Researcher: What is the target, and where is the site?

Modeller: It is a BLUF domain-containing protein from an unclassified Azospirillum, possibly just one domain of it. The site spans several helices, a strand and adjoining loops. Every structure and outcome here is a computed prediction, not an experimental measurement.

Researcher: The target sequence is: MERLIIRSELISILPYDQIMQICFSSARLNMRSNITGFMVECGGVFIQSLEGTPNSLSKTFRRIVKDKRHHRIKRIFLNKNADSRIFGAWSMNMMFLDDQSLWQQAIGSLDAYDGFHERSHDAAFAIGVLMLSYRHACEKAQLSSTPSEDRCGQLPHPDQVLGA

The starting 91-residue minibinder is: MEELEIKVRVDKDRLRIYVRYRDDDERVRRFVEDLRELAEEDGSMRVVVRDDGVYIELDPNDRRLIRRVFNLIFFHFGIRFFSFEFVRRLR

Backbone model:
Amino acid sequence: MERLIIRSELISILPYDQIMQICFSSARLNMRSNITGFMVECGGVFIQSLEGTPNSLSKTFRRIVKDKRHHRIKRIFLNKNADSRIFGAWSMNMMFLDDQSLWQQAIGSLDAYDGFHERSHDAAFAIGVLMLSYRHACEKAQLSSTPSEDRCGQLPHPDQVLGA
Amino acid sequence: MEELEIKVRVDKDRLRIYVRYRDDDERVRRFVEDLRELAEEDGSMRVVVRDDGVYIELDPNDRRLIRRVFNLIFFHFGIRFFSFEFVRRLR
Repeated sequence: MERLIIRSELISILPYDQIMQICFSSARLNMRSNITGFMVECGGVFIQSLEGTPNSLSKTFRRIVKDKRHHRIKRIFLNKNADSRIFGAWSMNMMFLDDQSLWQQAIGSLDAYDGFHERSHDAAFAIGVLMLSYRHACEKAQLSSTPSEDRCGQLPHPDQVLGA
Repeated sequence: MEELEIKVRVDKDRLRIYVRYRDDDERVRRFVEDLRELAEEDGSMRVVVRDDGVYIELDPNDRRLIRRVFNLIFFHFGIRFFSFEFVRRLR
């Protein structure tokens, strides 16, 4: 199984219907391909994780590159031998992180908030932001953020919600 | 709830979000709790709970608040196979 981290930049400030359309279509397509992922947006920069088979990620990446709503698309990290899914709770979920209060809650420090555009080119920093944001999203959803070998697409389920 | 319906209507004065659900009261309850906390923090937001959903009114120019509301939707419901309807009114 592979884990791919992609950085990209929005070409412009998109209307919310366009942003929502990206999120929903990603989740649908990822589910069909057994891909799990998580995405953050801050200041027009997208950082996203994708976890799945080499073939499925290759097909998905080609589709992502063709989307004209973003540019400067770069694979900033690839692990070809992932033993488990780190971002396995959803086929895709998202957090708008361009909010200082939410950044403070999820990341714990504002030191990198203003510098996200530049620092997000660094894979270790980008992965750290993704992991902390993913953990925060799982906490809010009352889901485990522990790495899993389970298949993707597991959304908050009534049993999980009621059992908490 | 296997499916959610989210309808977003925008005119010059209001962005209105209607989150409809079929039978998942616990996630909706937690969502409403978080929405109410957000509304106390930012008084420009109106929240109305109905039998079949939650209705939210926002200033369409308050991008920060809109992002925070969608974050709550993503936290509690995730991104699932659900219908999304965007209706823009120019007047």

What's the binding outcome of the binder mutations Arg67→Val and Phe74→Leu?

Modeller: No meaningful predicted shift, so the starting design remains the incumbent, our best so far. Both sit in the binder's second helix. Val67 loses a salt bridge to target Glu41 but touches Tyr16 as well as Phe96. Leu74 keeps phenylalanine's contacts with target Met20, Met94 and Phe96, suggesting the ring is dispensable.

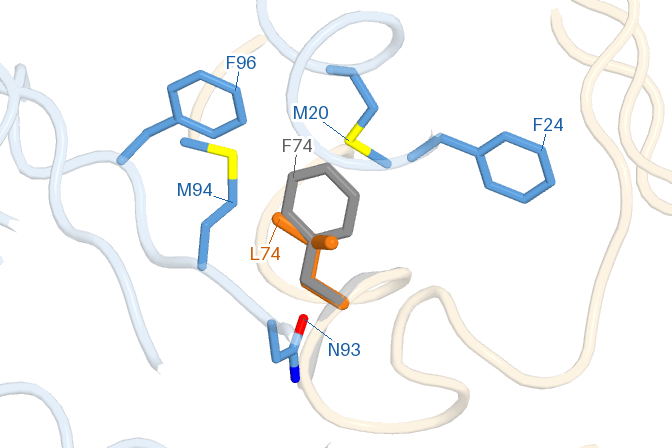
Phe74→Leu near target Met20, Met94 and Phe96, with the old side chain gray, the new orange and target residues blue. These views use one predicted model apiece and draw its polar contacts as dashes; the description keeps to bonds found in a majority of the models.

Researcher: With Arg80→Ile, does the binder become less sticky?

Modeller: No, it is predicted to be about equally sticky, and the incumbent stays. This loop residue trades target Leu155 for Ala27, Met31 and Val161, with no evident benefit from the new hydrophobic contacts.

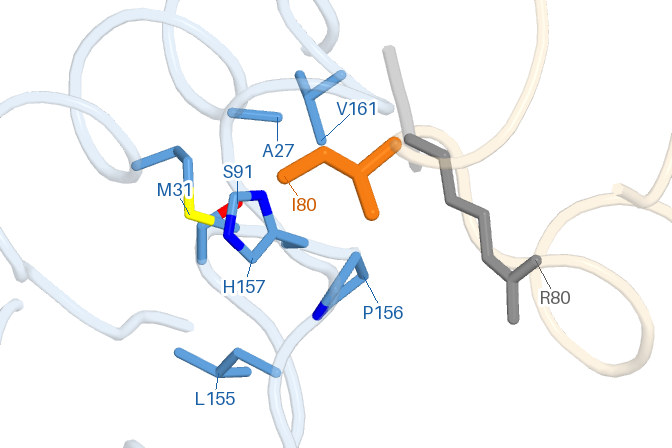
Arg80→Ile with target Ala27, Met31, Leu155 and Val161.

Researcher: Is the Asn71→Met variant stronger than the incumbent, or weaker?

Modeller: Far weaker, by prediction. Asn71, in the second helix, rests against target Phe96 and hydrogen-bonds to its backbone. Methionine cannot reproduce that amide chemistry, which may be why the variant has no reliable placement.

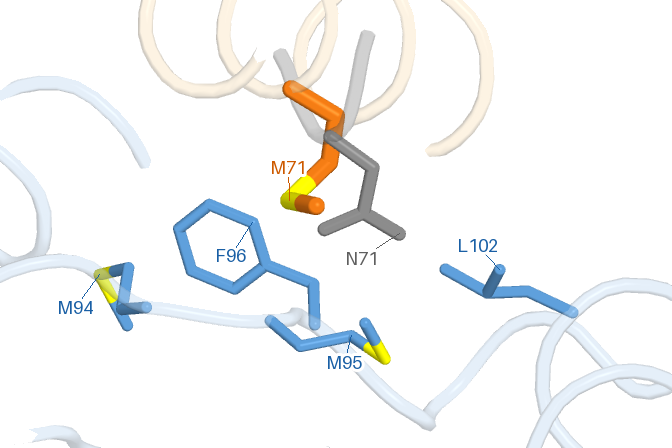
Asn71→Met with target Met94, Met95 and Phe96.

Researcher: Characterise the binding outcome of Phe70→His.

Modeller: Severely impaired predicted binding. In the second helix, Phe70 lies against target Met20 and Phe96. Histidine reaches target Tyr16 and bonds to the Met94 backbone, but leaves Met20. The binder shifts, and its Phe74 loses target Met94 and Phe96. This patch seems to prefer a nonpolar ring.

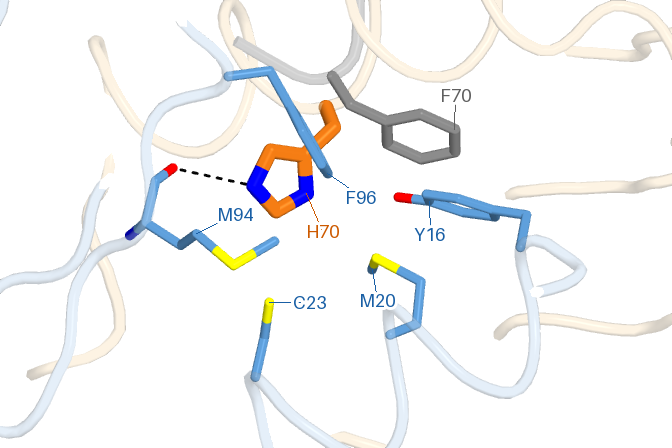
Phe70→His with target Tyr16, Met20, Met94 and Phe96.

Researcher: Does Phe84→Ile strengthen the binder's hold?

Modeller: No, modelled binding stays roughly where it was, so Phe84 remains. In the binder's fifth strand, isoleucine keeps target Phe24 but loses Asp17 and Met20. Binder Phe86 picks up Met20, perhaps compensating.

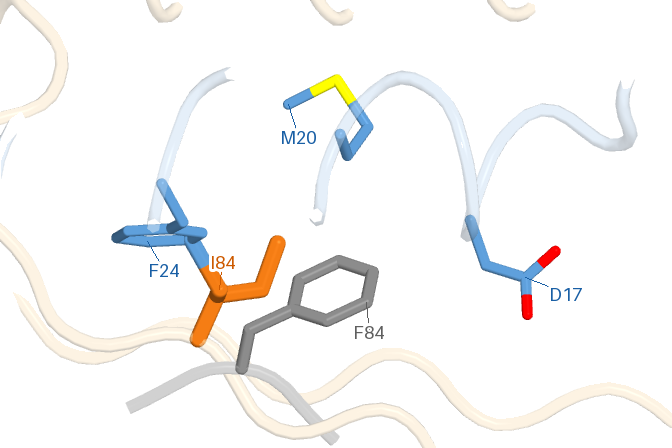
Phe84→Ile with target Asp17, Met20 and Phe24.

Researcher: What's the binding outcome of Ile79→Gly?

Modeller: A predicted improvement, making this the incumbent. The loop isoleucine contacts target Cys23, Phe24, Ala27, Met92 and Asn93, whereas glycine only grazes Ala27 and Met92. However, binder Phe74 now reaches target Cys23, and binder Arg88 forms a salt bridge with target Asp17. Less bulk or a freer backbone may let the rest settle better.

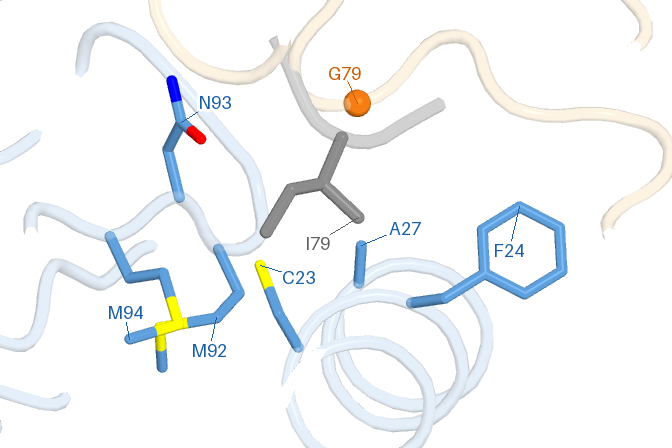
Ile79→Gly with target Cys23, Phe24, Ala27 and Met92.

Researcher: With Phe81→Ile and Phe86→Tyr, does the binder become less sticky?

Modeller: No, its expected stickiness is similar, and neither is kept. Loop position 81 goes from brushing target Arg28 to resting on Phe24, while strand residue Tyr86 adds target Tyr16 to Asp17. Salt bridges from binder Arg64 and Arg88 to target Asp99 and Asp17 disappear, possibly offsetting those gains.

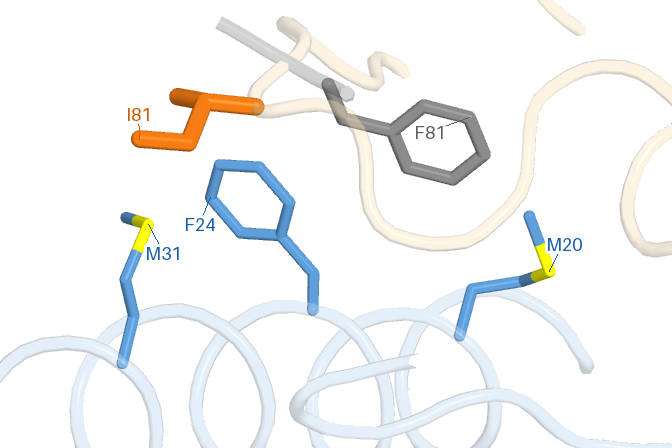
Phe81→Ile with target Met20, Phe24 and Met31.

Researcher: Is the variant with Asp24→Pro and Phe81→Pro stronger or weaker?

Modeller: Neither; it is predicted to bind equivalently, and the incumbent stays. Binder position 24 has no lasting target contact either way, and position 81 loses only a glancing touch on target Arg28. Both loops appear to tolerate proline's rigidity.

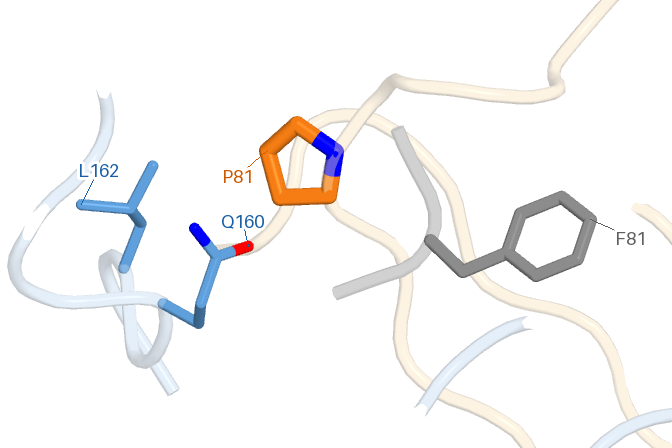
Phe81→Pro with target Gln160 and Leu162, the old binder laid onto the new pose.

Researcher: Characterise the outcome of Asn71→Met with Arg88→Glu.

Modeller: Greatly impaired binding in the prediction, with no dependable pose. The pair removes the amide bonded to target Phe96's backbone and reverses the fifth-strand charge paired with target Asp17. Met71 was already damaging alone, so glutamate's share is unknown.

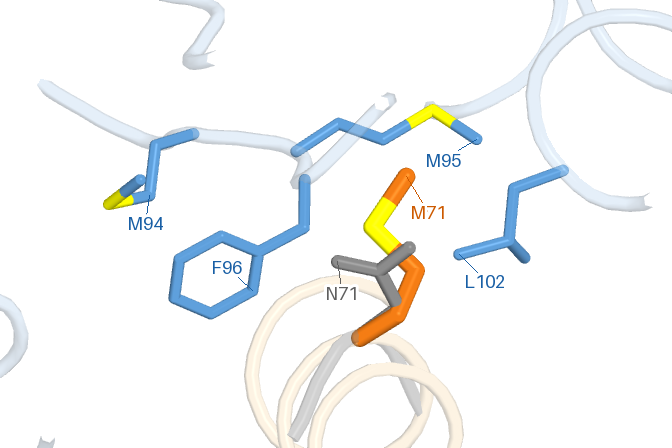
Asn71→Met laid onto the earlier pose, with target Met95, Phe96 and Leu102.

Researcher: Does Arg63→Leu strengthen the hold?

Modeller: No, predicted binding gets weaker. This second-helix position still touches target Tyr16, but leucine cannot make arginine's hydrogen bond to it. Hydrophobic contact alone seems a poor substitute.

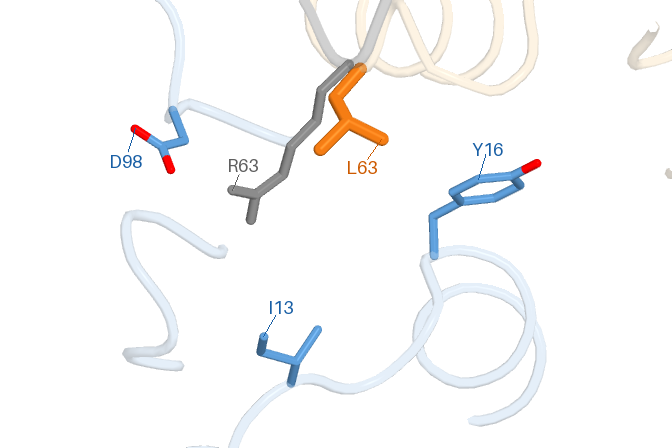
Arg63→Leu with target Ile13, Tyr16 and Asp98.

Researcher: What's the binding outcome of Phe74→Ile?

Modeller: A large predicted reduction. Phe74 nestles among target Met20, Cys23, Met94 and Phe96, with a backbone hydrogen bond to Asn93; the variant cannot be placed with confidence. Since leucine was tolerated in an earlier pair, isoleucine's branching beside the helix backbone may be the problem.

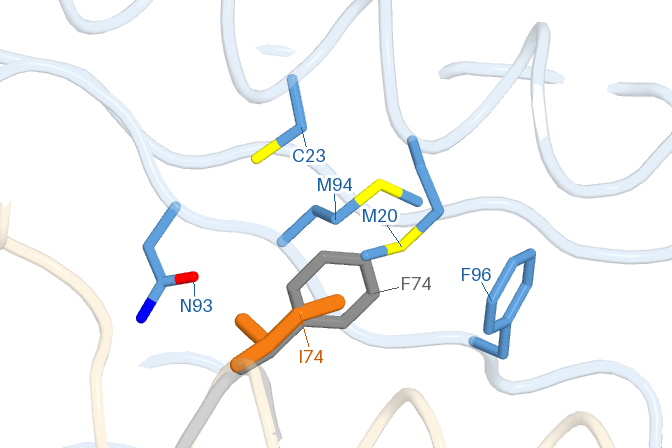
Phe74→Ile laid onto the earlier pose, with target Met20, Cys23, Met94 and Phe96.

Researcher: With Phe74→Asn and Ser83→Asp, does the binder become less sticky?

Modeller: No, it is predicted to become stickier, and both join the incumbent. Asn74 keeps target Met20 and the Asn93 bond, trading other packing for a hydrogen bond to the Met94 backbone. Strand position 83 loses a faint touch on target Arg28. The binder shifts, and its Arg67 replaces Arg64 in pairing with target Asp99, also bonding to Tyr16. Neither mutation can be credited alone.

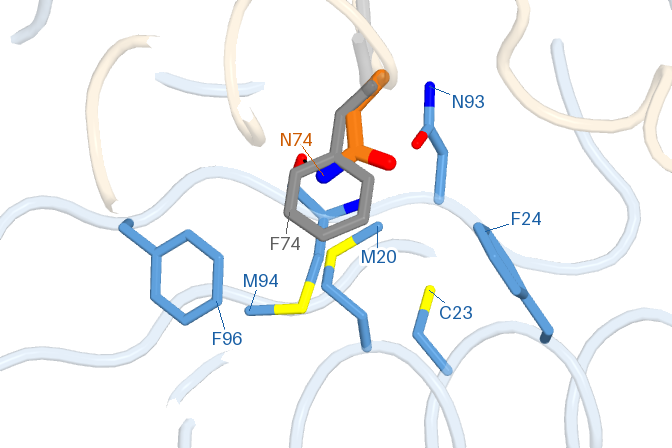
Phe74→Asn with target Met20, Asn93 and Met94.

Researcher: Is the variant with Asn71→Gln and Gly78→Ser stronger or weaker?

Modeller: A stronger binder, as modelled, and both carry forward. Gln71 retains an amide on a longer arm, bonding to the backbones of target Met94 and Phe96 and reaching Leu102. Loop residue Ser78 keeps a backbone bond to target Trp90 and adds a hydrogen bond to Asn93. These gains plausibly outweigh losses around target Tyr16 and Asp98, though the mutations' shares are unresolved.

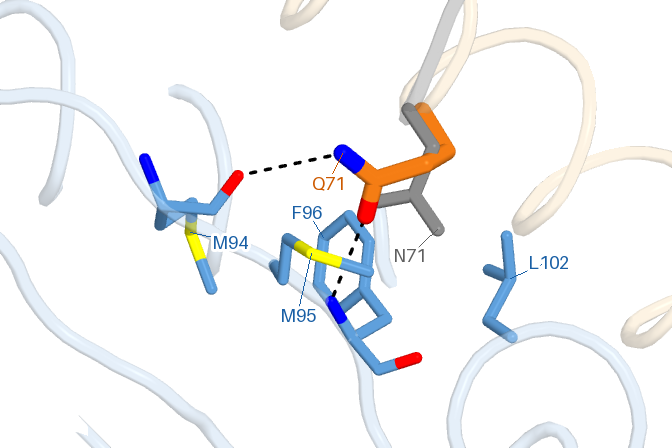
Asn71→Gln with target Met94, Met95, Phe96 and Leu102.

Researcher: Characterise the outcome of Arg30→Lys with Arg88→His.

Modeller: Impaired predicted binding. Lys30, in the first helix, loses target Gln142. His88 gives up target Pro15 and Gln18, and holds Asp17 by a hydrogen bond instead of a salt bridge. Either shorter side chain could be responsible.

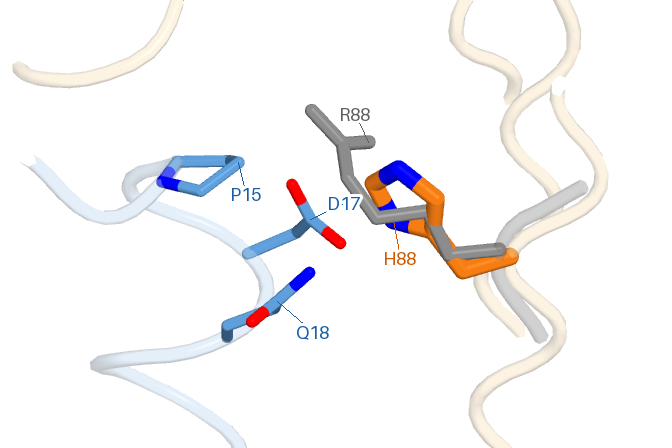
Arg88→His with target Pro15, Asp17 and Gln18.

Researcher: Does Arg63→Lys strengthen the hold?

Modeller: No, computed binding gets much weaker. Arginine lies against target Tyr16, which lysine hardly reaches. The binder moves, its Val10, Phe82 and Phe84 losing contacts with target Asp17, Arg28 and Ser25, respectively. Taken with leucine's result, this suggests arginine's flat guanidinium group matters beyond its charge.

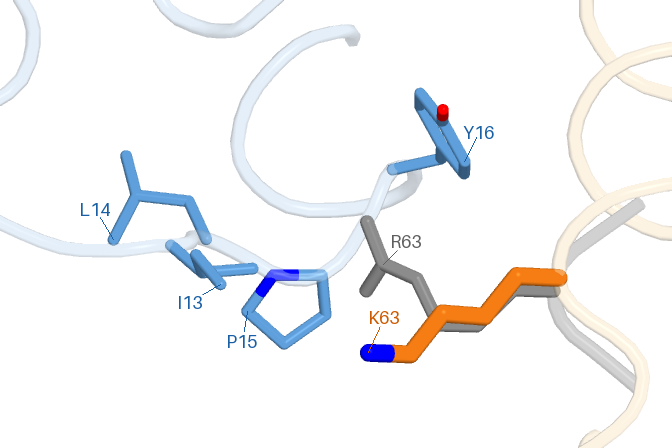
Arg63→Lys with target Ile13, Pro15 and Tyr16.

Researcher: What's the binding outcome of Asp23→Glu with Arg80→Met?

Modeller: A large predicted reduction, leaving no trustworthy pose. Neither loop residue has a persistent target contact in the incumbent, so the contacts don't explain it.

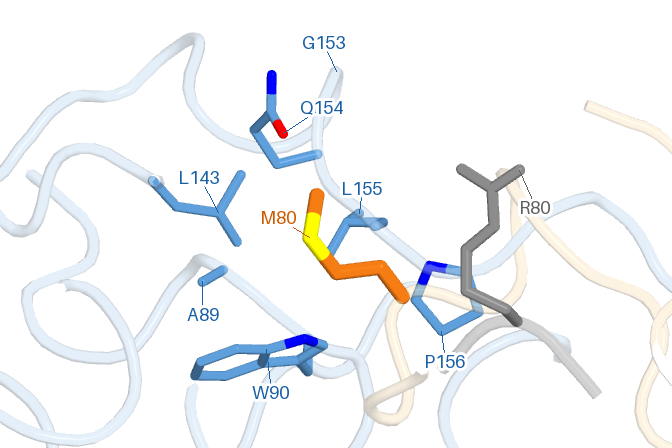
Arg80→Met laid onto the earlier pose, with target Trp90, Leu143 and Leu155.

Researcher: With Asn74→Ile and Phe75→Tyr, does the binder become less sticky?

Modeller: Yes, far less sticky, by prediction. Ile74 gains hydrophobic contacts but loses its hydrogen bonds to target Asn93 and Met94. Its helix neighbour Tyr75 makes a backbone bond to target Asn93 but loses Met95, Leu102 and His136, and the pose changes. Isoleucine's earlier result makes it a suspect, though tyrosine's hydroxyl may also fit badly.

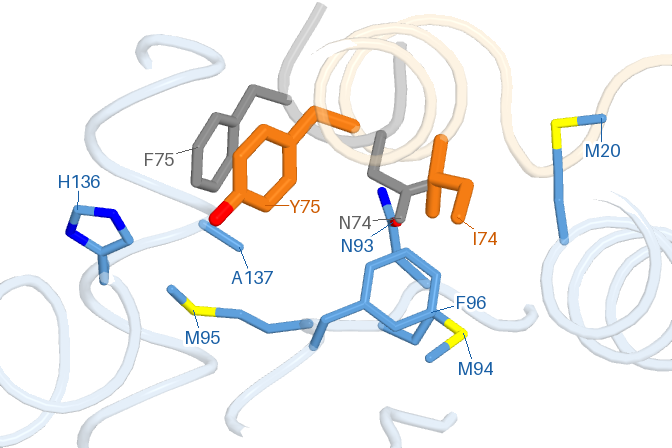
Asn74→Ile and Phe75→Tyr with target Met20, Asn93, Met95 and His136.

Researcher: Which design is best overall?

Modeller: The one carrying Asn71→Gln, Phe74→Asn, Gly78→Ser, Ile79→Gly and Ser83→Asp. It is predicted to bind far better than the start, with a confidently modelled interface.

Its sequence is: MEELEIKVRVDKDRLRIYVRYRDDDERVRRFVEDLRELAEEDGSMRVVVRDDGVYIELDPNDRRLIRRVFQLINFHFSGRFFDFEFVRRLR

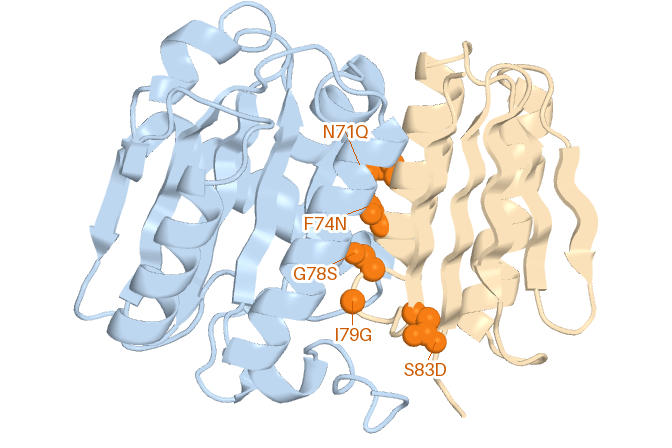
The final complex, with the target pale blue, the binder pale orange and side chains that differ from the start as orange spheres.

Researcher: What does this target want from a binder?

Modeller: The predictions favor a helix and loop that hydrogen-bond to the target's Asn93–Phe96 strand, using amides at binder positions 71 and 74 and serine at 78, followed by glycine at 79. Nonpolar rings flank those bonds: binder Phe70 against target Tyr16 and Met20, binder Phe75 against target Met95 and Leu102, and binder Phe84 and Phe86 over target Phe24, although isoleucine was tolerated at 84. They also favor binder arginines at 63, against target Tyr16, and at 88, paired with target Asp17, while those at 67 and 68 meet target Asp99.

In the binder, they disfavor methionine at 71, histidine at 70, isoleucine at 74, and leucine or lysine at 63. Extra hydrophobic contact alone does not reliably improve predicted binding, and keeping a charge does not guarantee keeping the fit.